# Fitting an antibody to ribosomal protein bL21

The surface this antibody covers is a patch of hydrophobic strands beside a charged loop. It belongs to the target, large ribosomal subunit protein bL21 from the Microgenomates group. All structures and effects on binding described here are computed, not measured in a laboratory.

Target sequence: MKYAVMAISGSQYLVEESKQYTVDRLKAKEGDKLNSNQVLLIVDDKSVKIGQPLVKDAKIEYKVIKHYKGKKLRVFTYKAKSRYRRRIGFRPYLTDIQILKISTATKAKK

Starting antibody Fv: VH: EVQLQQSGAELVKPGASVKLSCTASGFGITFRLIHWVKQRPEQGLEWIGRIFPAYNLIKYDPKFQGKATITADTSSNAAYLQLSSLTSEDTAVYFCARLEDARFYWGQGTLVTVSS VL: DIVLTQSPASLAVSLGQRATISCRASESLVDEGEKDLHWYQQKPGQPPKLLIYRASNLESGIPTRFSGSGSRTDFTLTINPVEADDVATYYCQQTKSSLRAFGGGTKLEIK

Modelled complex:
């Protein structure tokens, strides 16, 4: 089981191969397969690779699944009328991605 | 020098719980995998689970789901194994180990004896 | 899940002779160019002691009469010549996956 911490869309995500994740909206098109080198950590059952700040020669392959607006989020606030709560709606722009592969270059090099 | 120091032997009654400790010296556990392994008397090694403390990434062998609880405390540089609802099947030596990057360090083991 | 099958379960060998212990994996243990199979010696009352890592690399402080070989799924620990101090149980371990990490063990005895 291989995990990585990747930086994408301005945040960091703990990701696992073959799993899907919801991130802030990406500019890539649905169906695109992309590579990222923004890898801060790779860990599996046999090794730990810590970035300084990035893990050398690391690559995460992922596929953009879909873009959408998220569910409405509710925020409670109190106003001068102390008995009433005011609900504020917000719908984030999101992208679902699927992690395809987490890898590094061959160990035979530095 | 890298060492894993385990807590002392335990004699416990059926149905009770026990919490075993594994304290690291010579390295910090935060960004390391700490494994737990069970060995019943005169039997083989059984992997229980492991923890990666930095992100609290815990994995168990399904055989130990509900029996074992693995935790860590980075401030004390220690990992813990809790065993619940003890039975005679839990009588064993329990090892903690660091088994990564071809650098393998084992604790000395903790004997847990469950007796009526 | 990877299944490790270790054979024989026990082995009796005369002093000075060769002992051969086999470990077979249900799938390749090659991962990122490395063979993720390791060998341990364990004596009663002690933790496992690493002998060979990544199939064929001798751990520091281990006598050269211990050696490991193998590829992909079939691995061998060889002790040649066998000495009295080698009476122990030997385990293979795979680190490609954490589940079912250990072979069943081989008990070595002197005849």
């Amino acid at each position: 089981m291989k995990y990585a911490v990747m930086a994408i869309s301005g945040s960091q995500y703990l990701v696992e191969e073959s799993k899907q994740y919801t991130v802030d909206r990406l500019k890539a098109k649905e169906g695109d397969k992309l590579n990222s080198n923004q890898v801060l950590l790779i860990v599996d059952d046999k090794s730990v690779k810590i970035g300084q700040p990035l893990v050398k020669d690391a690559k995460i392959e992922y596929k953009v699944i879909k873009h959408y607006k998220g569910k409405k989020l509710r925020v409670f606030t109190y106003k001068a009328k102390s008995r009433y709560r005011r609900r504020i709606g917000f719908r984030p722009y999101l992208t679902d991605i699927q992690i395809l592969k987490i890898s590094t270059a061959t160990k035979a090099k530095k | 020098e890298v060492q894993l120091q385990q807590s002392g032997a335990e004699l416990v009654k059926p149905g009770a719980s026990v919490k075993l400790s594994c304290t690291a010296s010579g390295f910090g556990i935060t960004f390391r995998l700490i494994h737990w392994v069970k060995q019943r008397p005169e039997q083989g090694l059984e992997w229980i689970g492991r923890i990666f403390p930095a992100y609290n990434l815990i994995k168990y062998d399904p055989k130990f789901q509900g029996k074992a609880t693995i935790t860590a405390d980075t401030s004390s540089n220690a990992a813990y194994l809790q065993l619940s609802s003890l039975t005679s099947e839990d009588t064993a030596v329990y090892f903690c180990a660091r088994l990564e990057d071809a650098r393998f360090y084992w604790g000395q083991g903790t004997l847990v004896t469950v007796s009526s | 899940d990877i299944v490790l099958t270790q054979s024989p379960a026990s082995l009796a060998v005369s002093l000075g002779q060769r002992a051969t212990i086999s470990c077979r994996a249900s799938e390749s243990l090659v991962d990122e160019g490395e063979k993720d199979l390791h060998w341990y010696q364990q004596k009663p009352g002690q933790p496992p002691k690493l002998l060979i890592y990544r199939a064929s690399n001798l751990e520091s402080g281990i006598p050269t009469r211990f050696s490991g070989s193998g590829s992909r799924t079939d691995f061998t620990l060889t002790i040649n010549p066998v000495e009295a101090d080698d009476v122990a149980t030997y385990y293979c371990q795979q680190t490609k996956s954490s589940l079912r990490a250990f072979g069943g063990g081989t008990k070595l005895e002197i005849k």

Numbering runs sequentially along each chain. Antibody residues are labelled heavy or light, and all others are the target's. Each variant is compared with the working design, the best so far, which changes only when a variant beats it.

## The Asp45–Lys46 loop and its surroundings

Heavy Leu33 to Ser gives a far poorer predicted binder. The leucine rests against target Val43, Asp45 and Val48, and the variant has no reliable pose. A small polar serine probably leaves the valines uncovered.

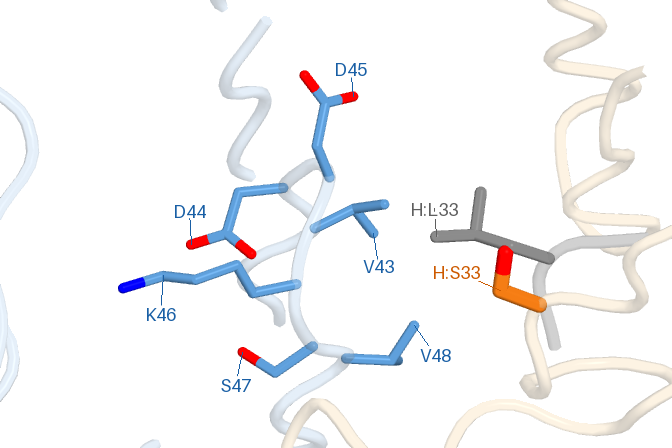
Heavy Leu33 to Ser near target Val43, Asp45 and Val48, with the old side chain gray, the new one orange and target residues blue. Each close-up shows one of several predicted models, with close polar atoms joined by dashes; the discussion ignores those that don't recur across predictions.

With heavy Leu57 to Met and light Ser98 to Ala, predicted affinity decreases sharply. The leucine lies against Tyr3, while the serine hydrogen-bonds to Asp45, which an alanine side chain cannot do. No dependable pose emerges to show which change matters.

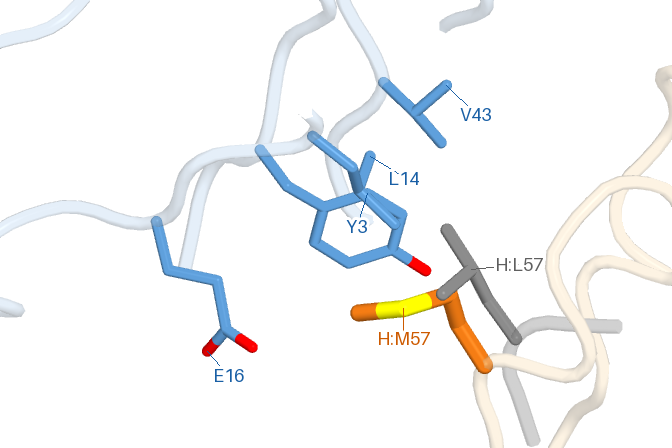
Heavy Leu57 to Met near target Tyr3, Leu14 and Val43.

Light Glu32 to Asp leaves predicted affinity about level. A salt bridge to Lys2 gives way to a faint contact with Lys107, suggesting that the bridge contributes little. The glutamate stays.

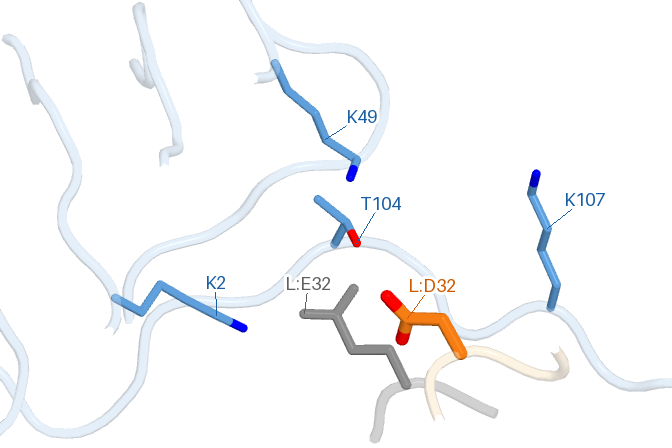
Light Glu32 to Asp near target Lys2 and Lys107.

Heavy Asp101 to Thr is inferior by the score. The aspartate lies against Ser47 and hydrogen-bonds to the backbone of Lys46 and Val48. Branched, uncharged threonine may suit this arrangement less well, though its pose is uncertain.

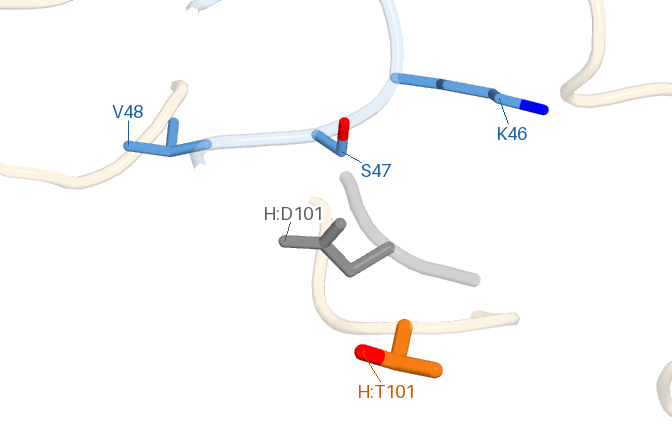
Heavy Asp101 to Thr beside target Lys46, Ser47 and Val48.

## The heavy chain across the strands

Combining heavy Arg50 to Gln, Phe52 to Ile, Tyr55 to His and Asp101 to Thr makes a much poorer predicted binder. This removes a charge paired with Asp45 and shrinks both side chains covering Val5, Leu14, Leu41, Val43 and Val48. The pose is unresolved, and the causes cannot be separated.

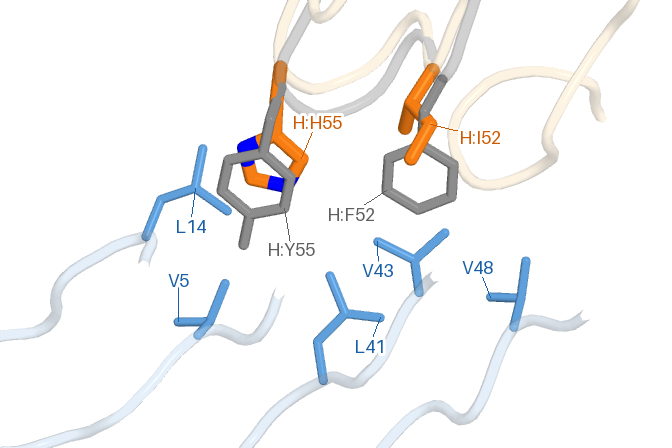
Heavy Tyr55 to His and Phe52 to Ile, laid onto the earlier pose near target Val5, Leu14, Leu41, Val43 and Val48.

The variant with heavy His35 to Asn and Lys59 to Phe is far inferior by the score. The histidine only grazes Asp45, but the lysine forms a salt bridge with it. Putting a hydrophobic ring beside that acid is a plausible cost, with no trustworthy pose to confirm it.

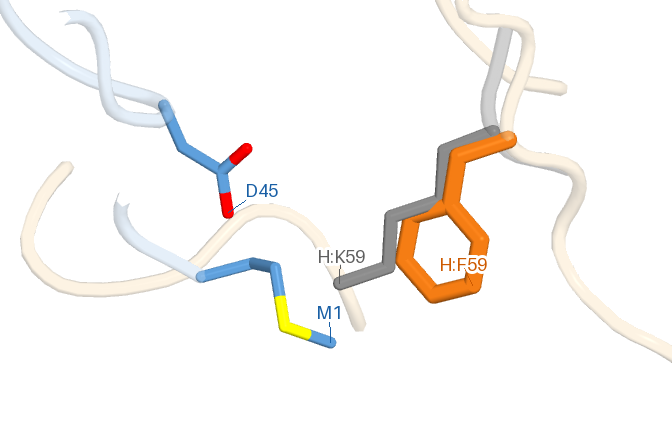
Heavy Lys59 to Phe, laid onto the earlier pose near target Met1 and Asp45.

Heavy Arg50 to Gln, Phe52 to Gln and Leu99 to Phe, with light Glu34 to Asp, decrease predicted affinity greatly. The last two positions hardly reach the target, whereas the glutamines replace a salt bridge to Asp45 and a ring on the hydrophobic patch. The variant cannot be placed with confidence.

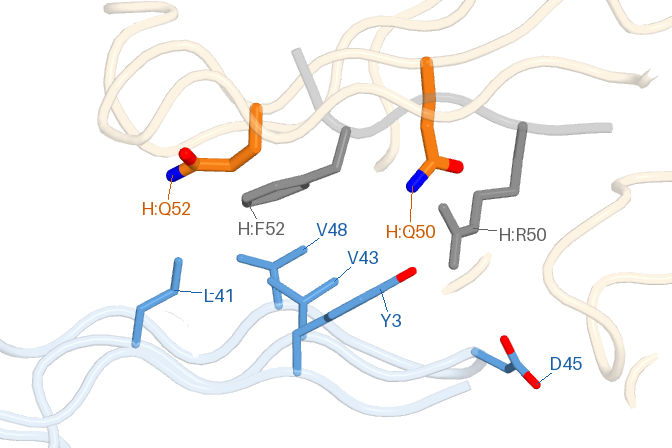
Heavy Phe52 to Gln and Arg50 to Gln near target Leu41, Val43, Asp45 and Val48.

Heavy Phe52 to Leu with light Thr95 to Ser yields a poorer predicted binder. The threonine merely brushes Lys46, while the ring spans Leu41, Val43 and Val48. Leucine may be too small for that job, although the pose is in doubt.

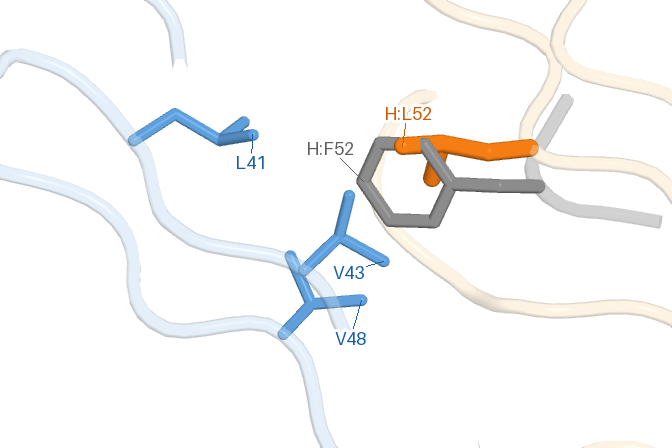
Heavy Phe52 to Leu near target Leu41, Val43 and Val48.

Heavy Phe31 to Tyr with Tyr55 to Phe is superior by the score and becomes the working design. Heavy residue 31 now reaches Leu41 as well as Ile50. Heavy Phe55 still covers Val5, Leu14 and Leu41, presumably benefiting from having no hydroxyl to bury. The backbone hydrogen bond to Lys46 also passes from heavy Asp101 to heavy Ala102.

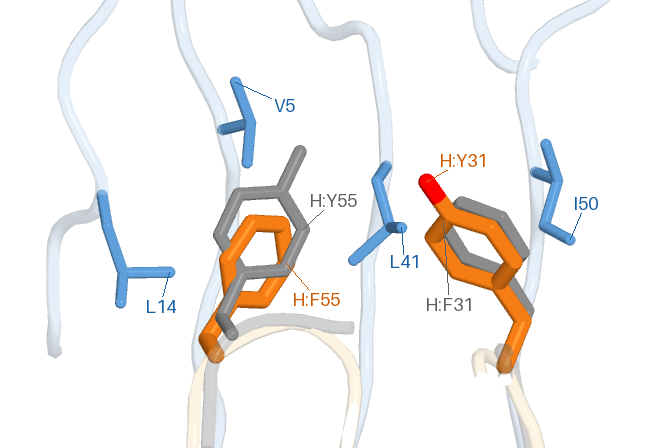
Heavy Tyr55 to Phe and Phe31 to Tyr near target Val5, Leu14, Leu41 and Ile50.

Predicted affinity decreases with heavy Tyr31 to Trp and Leu33 to Val plus light Asp31 to Gln and Ser97 to Asn. Tryptophan keeps Leu41 and Ile50, but the shorter valine scarcely reaches Val43 and Val48. Glutamine loses the salt bridge to Lys46, asparagine only skims Asp45, and the pose shifts.

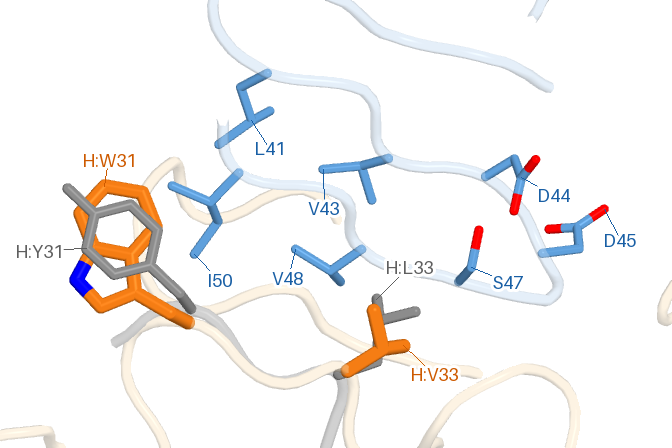
Heavy Tyr31 to Trp and Leu33 to Val near target Leu41, Val43, Val48 and Ile50.

Heavy Tyr31 to His, Phe52 to Ser and Leu99 to Phe, with light Asp31 to Glu, produce a far poorer predicted binder. The first two shrink the cover on the hydrophobic strands, and the others enlarge residues touching Lys46. Without a credible pose, any of them could be responsible.

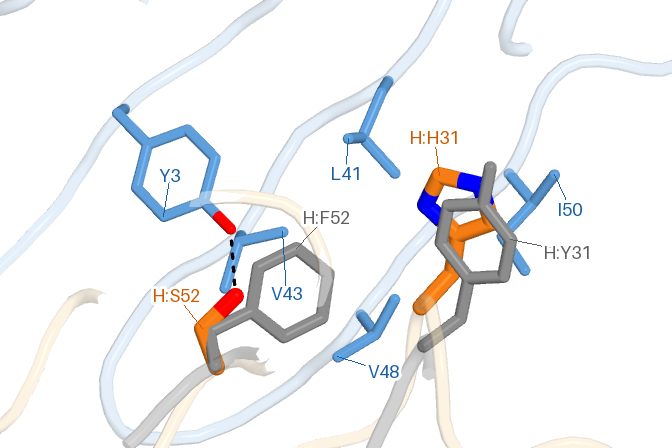
Heavy Tyr31 to His and Phe52 to Ser near target Leu41, Val43, Val48 and Ile50.

Reverting heavy Tyr31 to Phe is about even by the score, so tyrosine stays. Either ring contacts Leu41 and Ile50. This suggests that the earlier gain comes mainly from heavy Phe55.

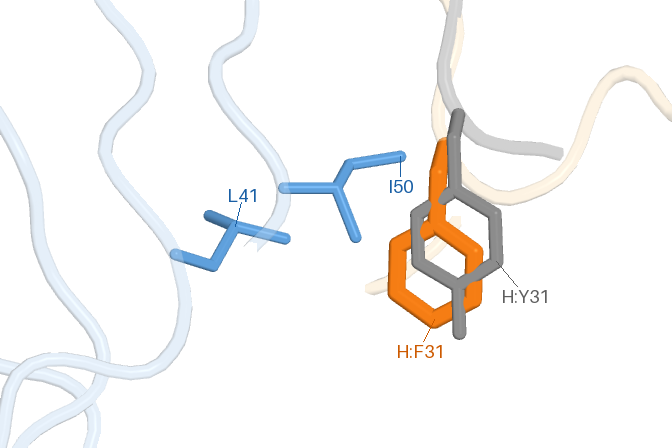
Heavy Tyr31 to Phe beside target Leu41 and Ile50.

## Around Asp45 and the CDR3 loops

Heavy Arg50 to Lys increases predicted affinity and is carried forward. Lysine keeps the salt bridge to Asp45 and adds contact with Met1, while light Glu32 gains a hydrogen bond to Thr104. The slimmer cation may fit this space more easily.

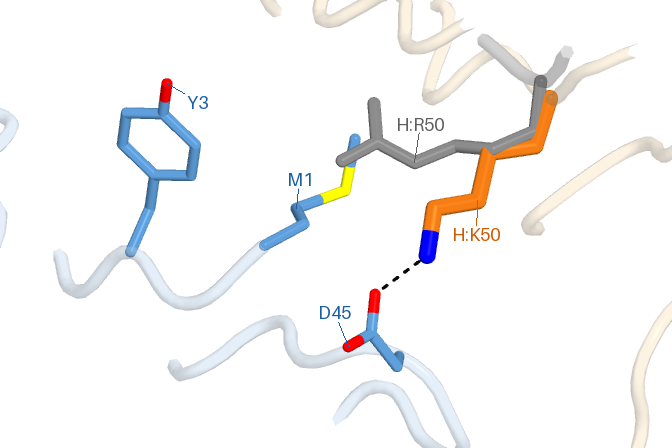
Heavy Arg50 to Lys near target Met1, Tyr3 and Asp45.

Light Leu99 to Pro gives a poorer predicted binder. Neither residue steadily contacts the target, so the effect is probably indirect, perhaps through proline's constrained backbone. Heavy Leu99 loses contact with Lys46, and the backbone bond returns from heavy Ala102 to heavy Asp101.

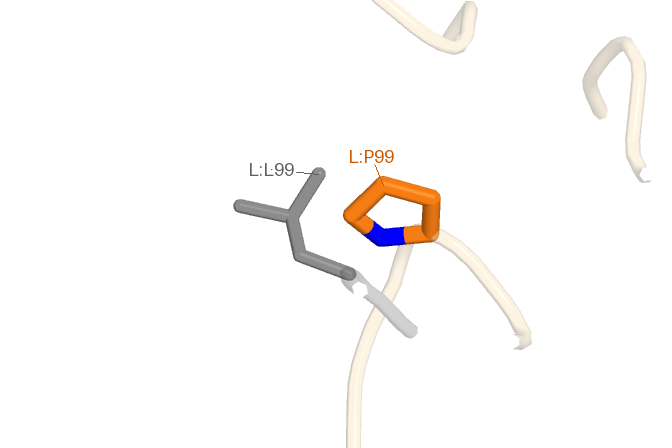
Light Leu99 to Pro, with no target residue close enough to draw.

Heavy Leu99 to Asn and Phe104 to Leu, with light Gly33 to Ser and Thr95 to Leu, make a better predicted binder, and all four enter the working design. Asparagine replaces nonpolar contact with a hydrogen bond to the Lys46 backbone, and heavy Lys50 gains one to the Asp45 backbone. The other three mutated residues have little or no target contact. The new bonds are a plausible explanation, but no mutation is tested alone.

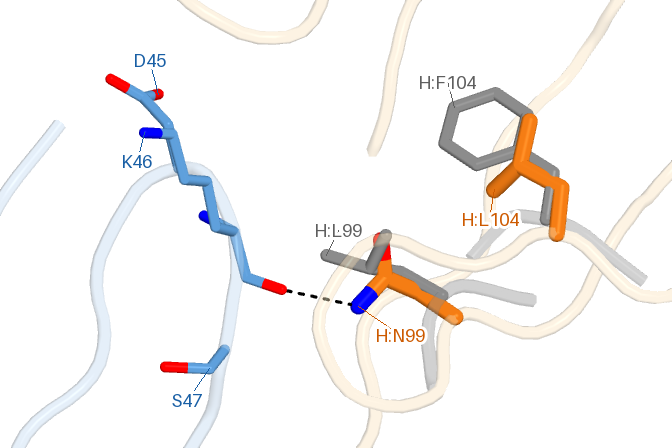
Heavy Leu99 to Asn and Phe104 to Leu, with target Asp45, Lys46 and Ser47.

Heavy Phe52 to Leu with Asn99 to Leu is far inferior by the score. Heavy Leu52 holds only Val43, giving up Leu41 and Val48, and both newly gained backbone bonds disappear. The strands and the loop thus lose contacts together.

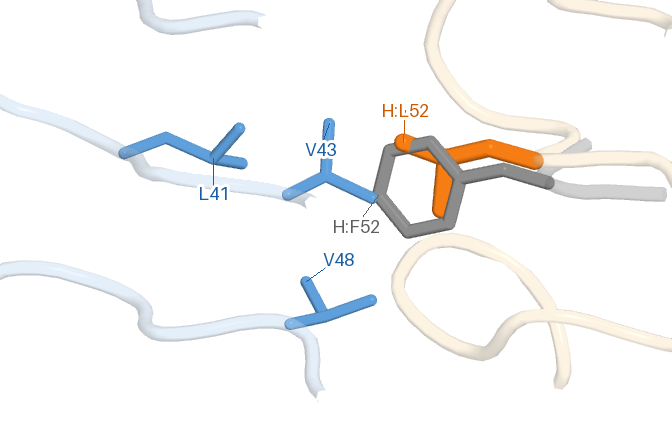
Heavy Phe52 to Leu against target Leu41, Val43 and Val48.

Predicted affinity decreases steeply with heavy Tyr31 to Thr and Phe52 to Leu plus light Ser98 to Asn and Arg100 to Lys. The heavy mutations strip rings from the hydrophobic patch, and the light ones alter neighbours of Asp45. No convincing pose remains to apportion the loss.

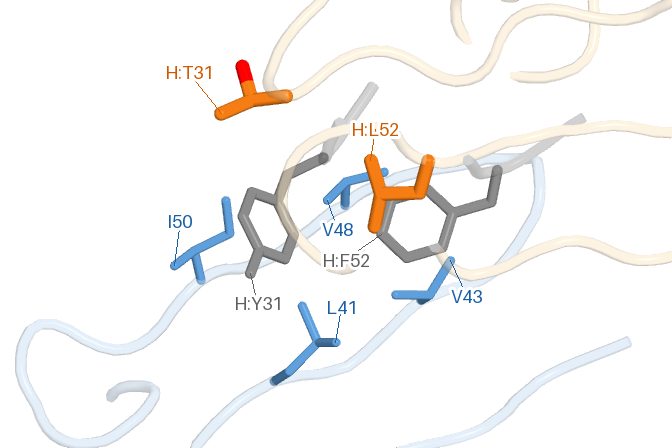
Heavy Phe52 to Leu and Tyr31 to Thr near target Leu41, Val43, Val48 and Ile50.

Heavy Tyr31 to Phe and Ala102 to Asp, with light Glu32 to Asp and Leu95 to Ser, give a much poorer predicted binder. The ring swap and the shorter light-chain acid were each neutral earlier, though light Glu32 now pairs with Lys107. Suspicion falls on crowding where heavy Ala102 meets Lys46, or on losing light Leu95, but the uncertain pose cannot settle it.

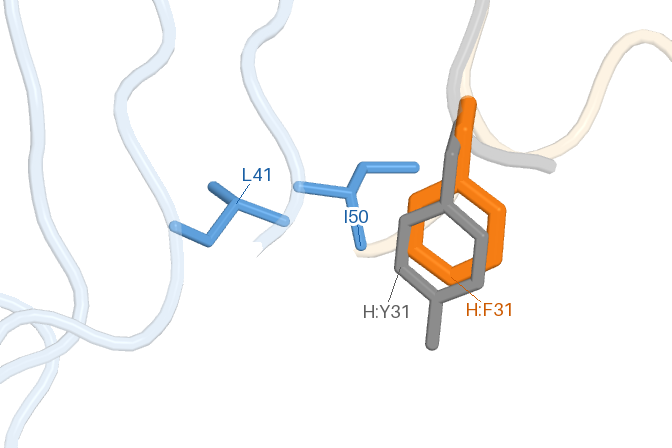
Heavy Tyr31 to Phe near target Leu41 and Ile50.

## What this surface asks of a binder

The best design carries the mutations to heavy Tyr31, Lys50, Phe55, Asn99 and Leu104 and light Ser33 and Leu95. It is a far better predicted binder than the start, with a confidently modelled interface.

Final antibody Fv: VH: EVQLQQSGAELVKPGASVKLSCTASGFGITYRLIHWVKQRPEQGLEWIGKIFPAFNLIKYDPKFQGKATITADTSSNAAYLQLSSLTSEDTAVYFCARNEDARLYWGQGTLVTVSS VL: DIVLTQSPASLAVSLGQRATISCRASESLVDESEKDLHWYQQKPGQPPKLLIYRASNLESGIPTRFSGSGSRTDFTLTINPVEADDVATYYCQQLKSSLRAFGGGTKLEIK

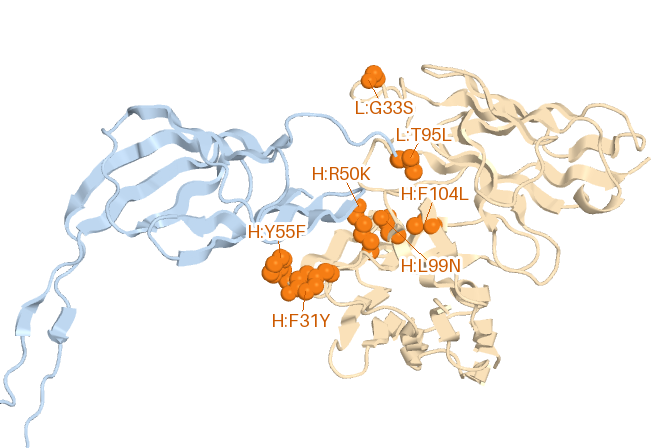
The final complex, with the target pale blue, the binder pale orange and side chains that differ from the start as orange spheres.

On the strands, the predictions favor broad hydrophobic cover: phenylalanine at heavy 52 and 55, tyrosine or phenylalanine at heavy 31, and leucine at heavy 33. At the loop, they favor heavy Lys50 paired with Asp45, and the acids at light 31 and 36 paired with Lys46. In the best design, heavy Asn99 and Ala102 also hydrogen-bond to the Lys46 backbone.

The predictions disfavor a small polar residue at heavy 33, threonine at heavy 101 and proline at light 99. Variants that replace heavy Phe52 or remove a charge partner of Asp45 or Lys46 also fare worse, though always alongside other mutations.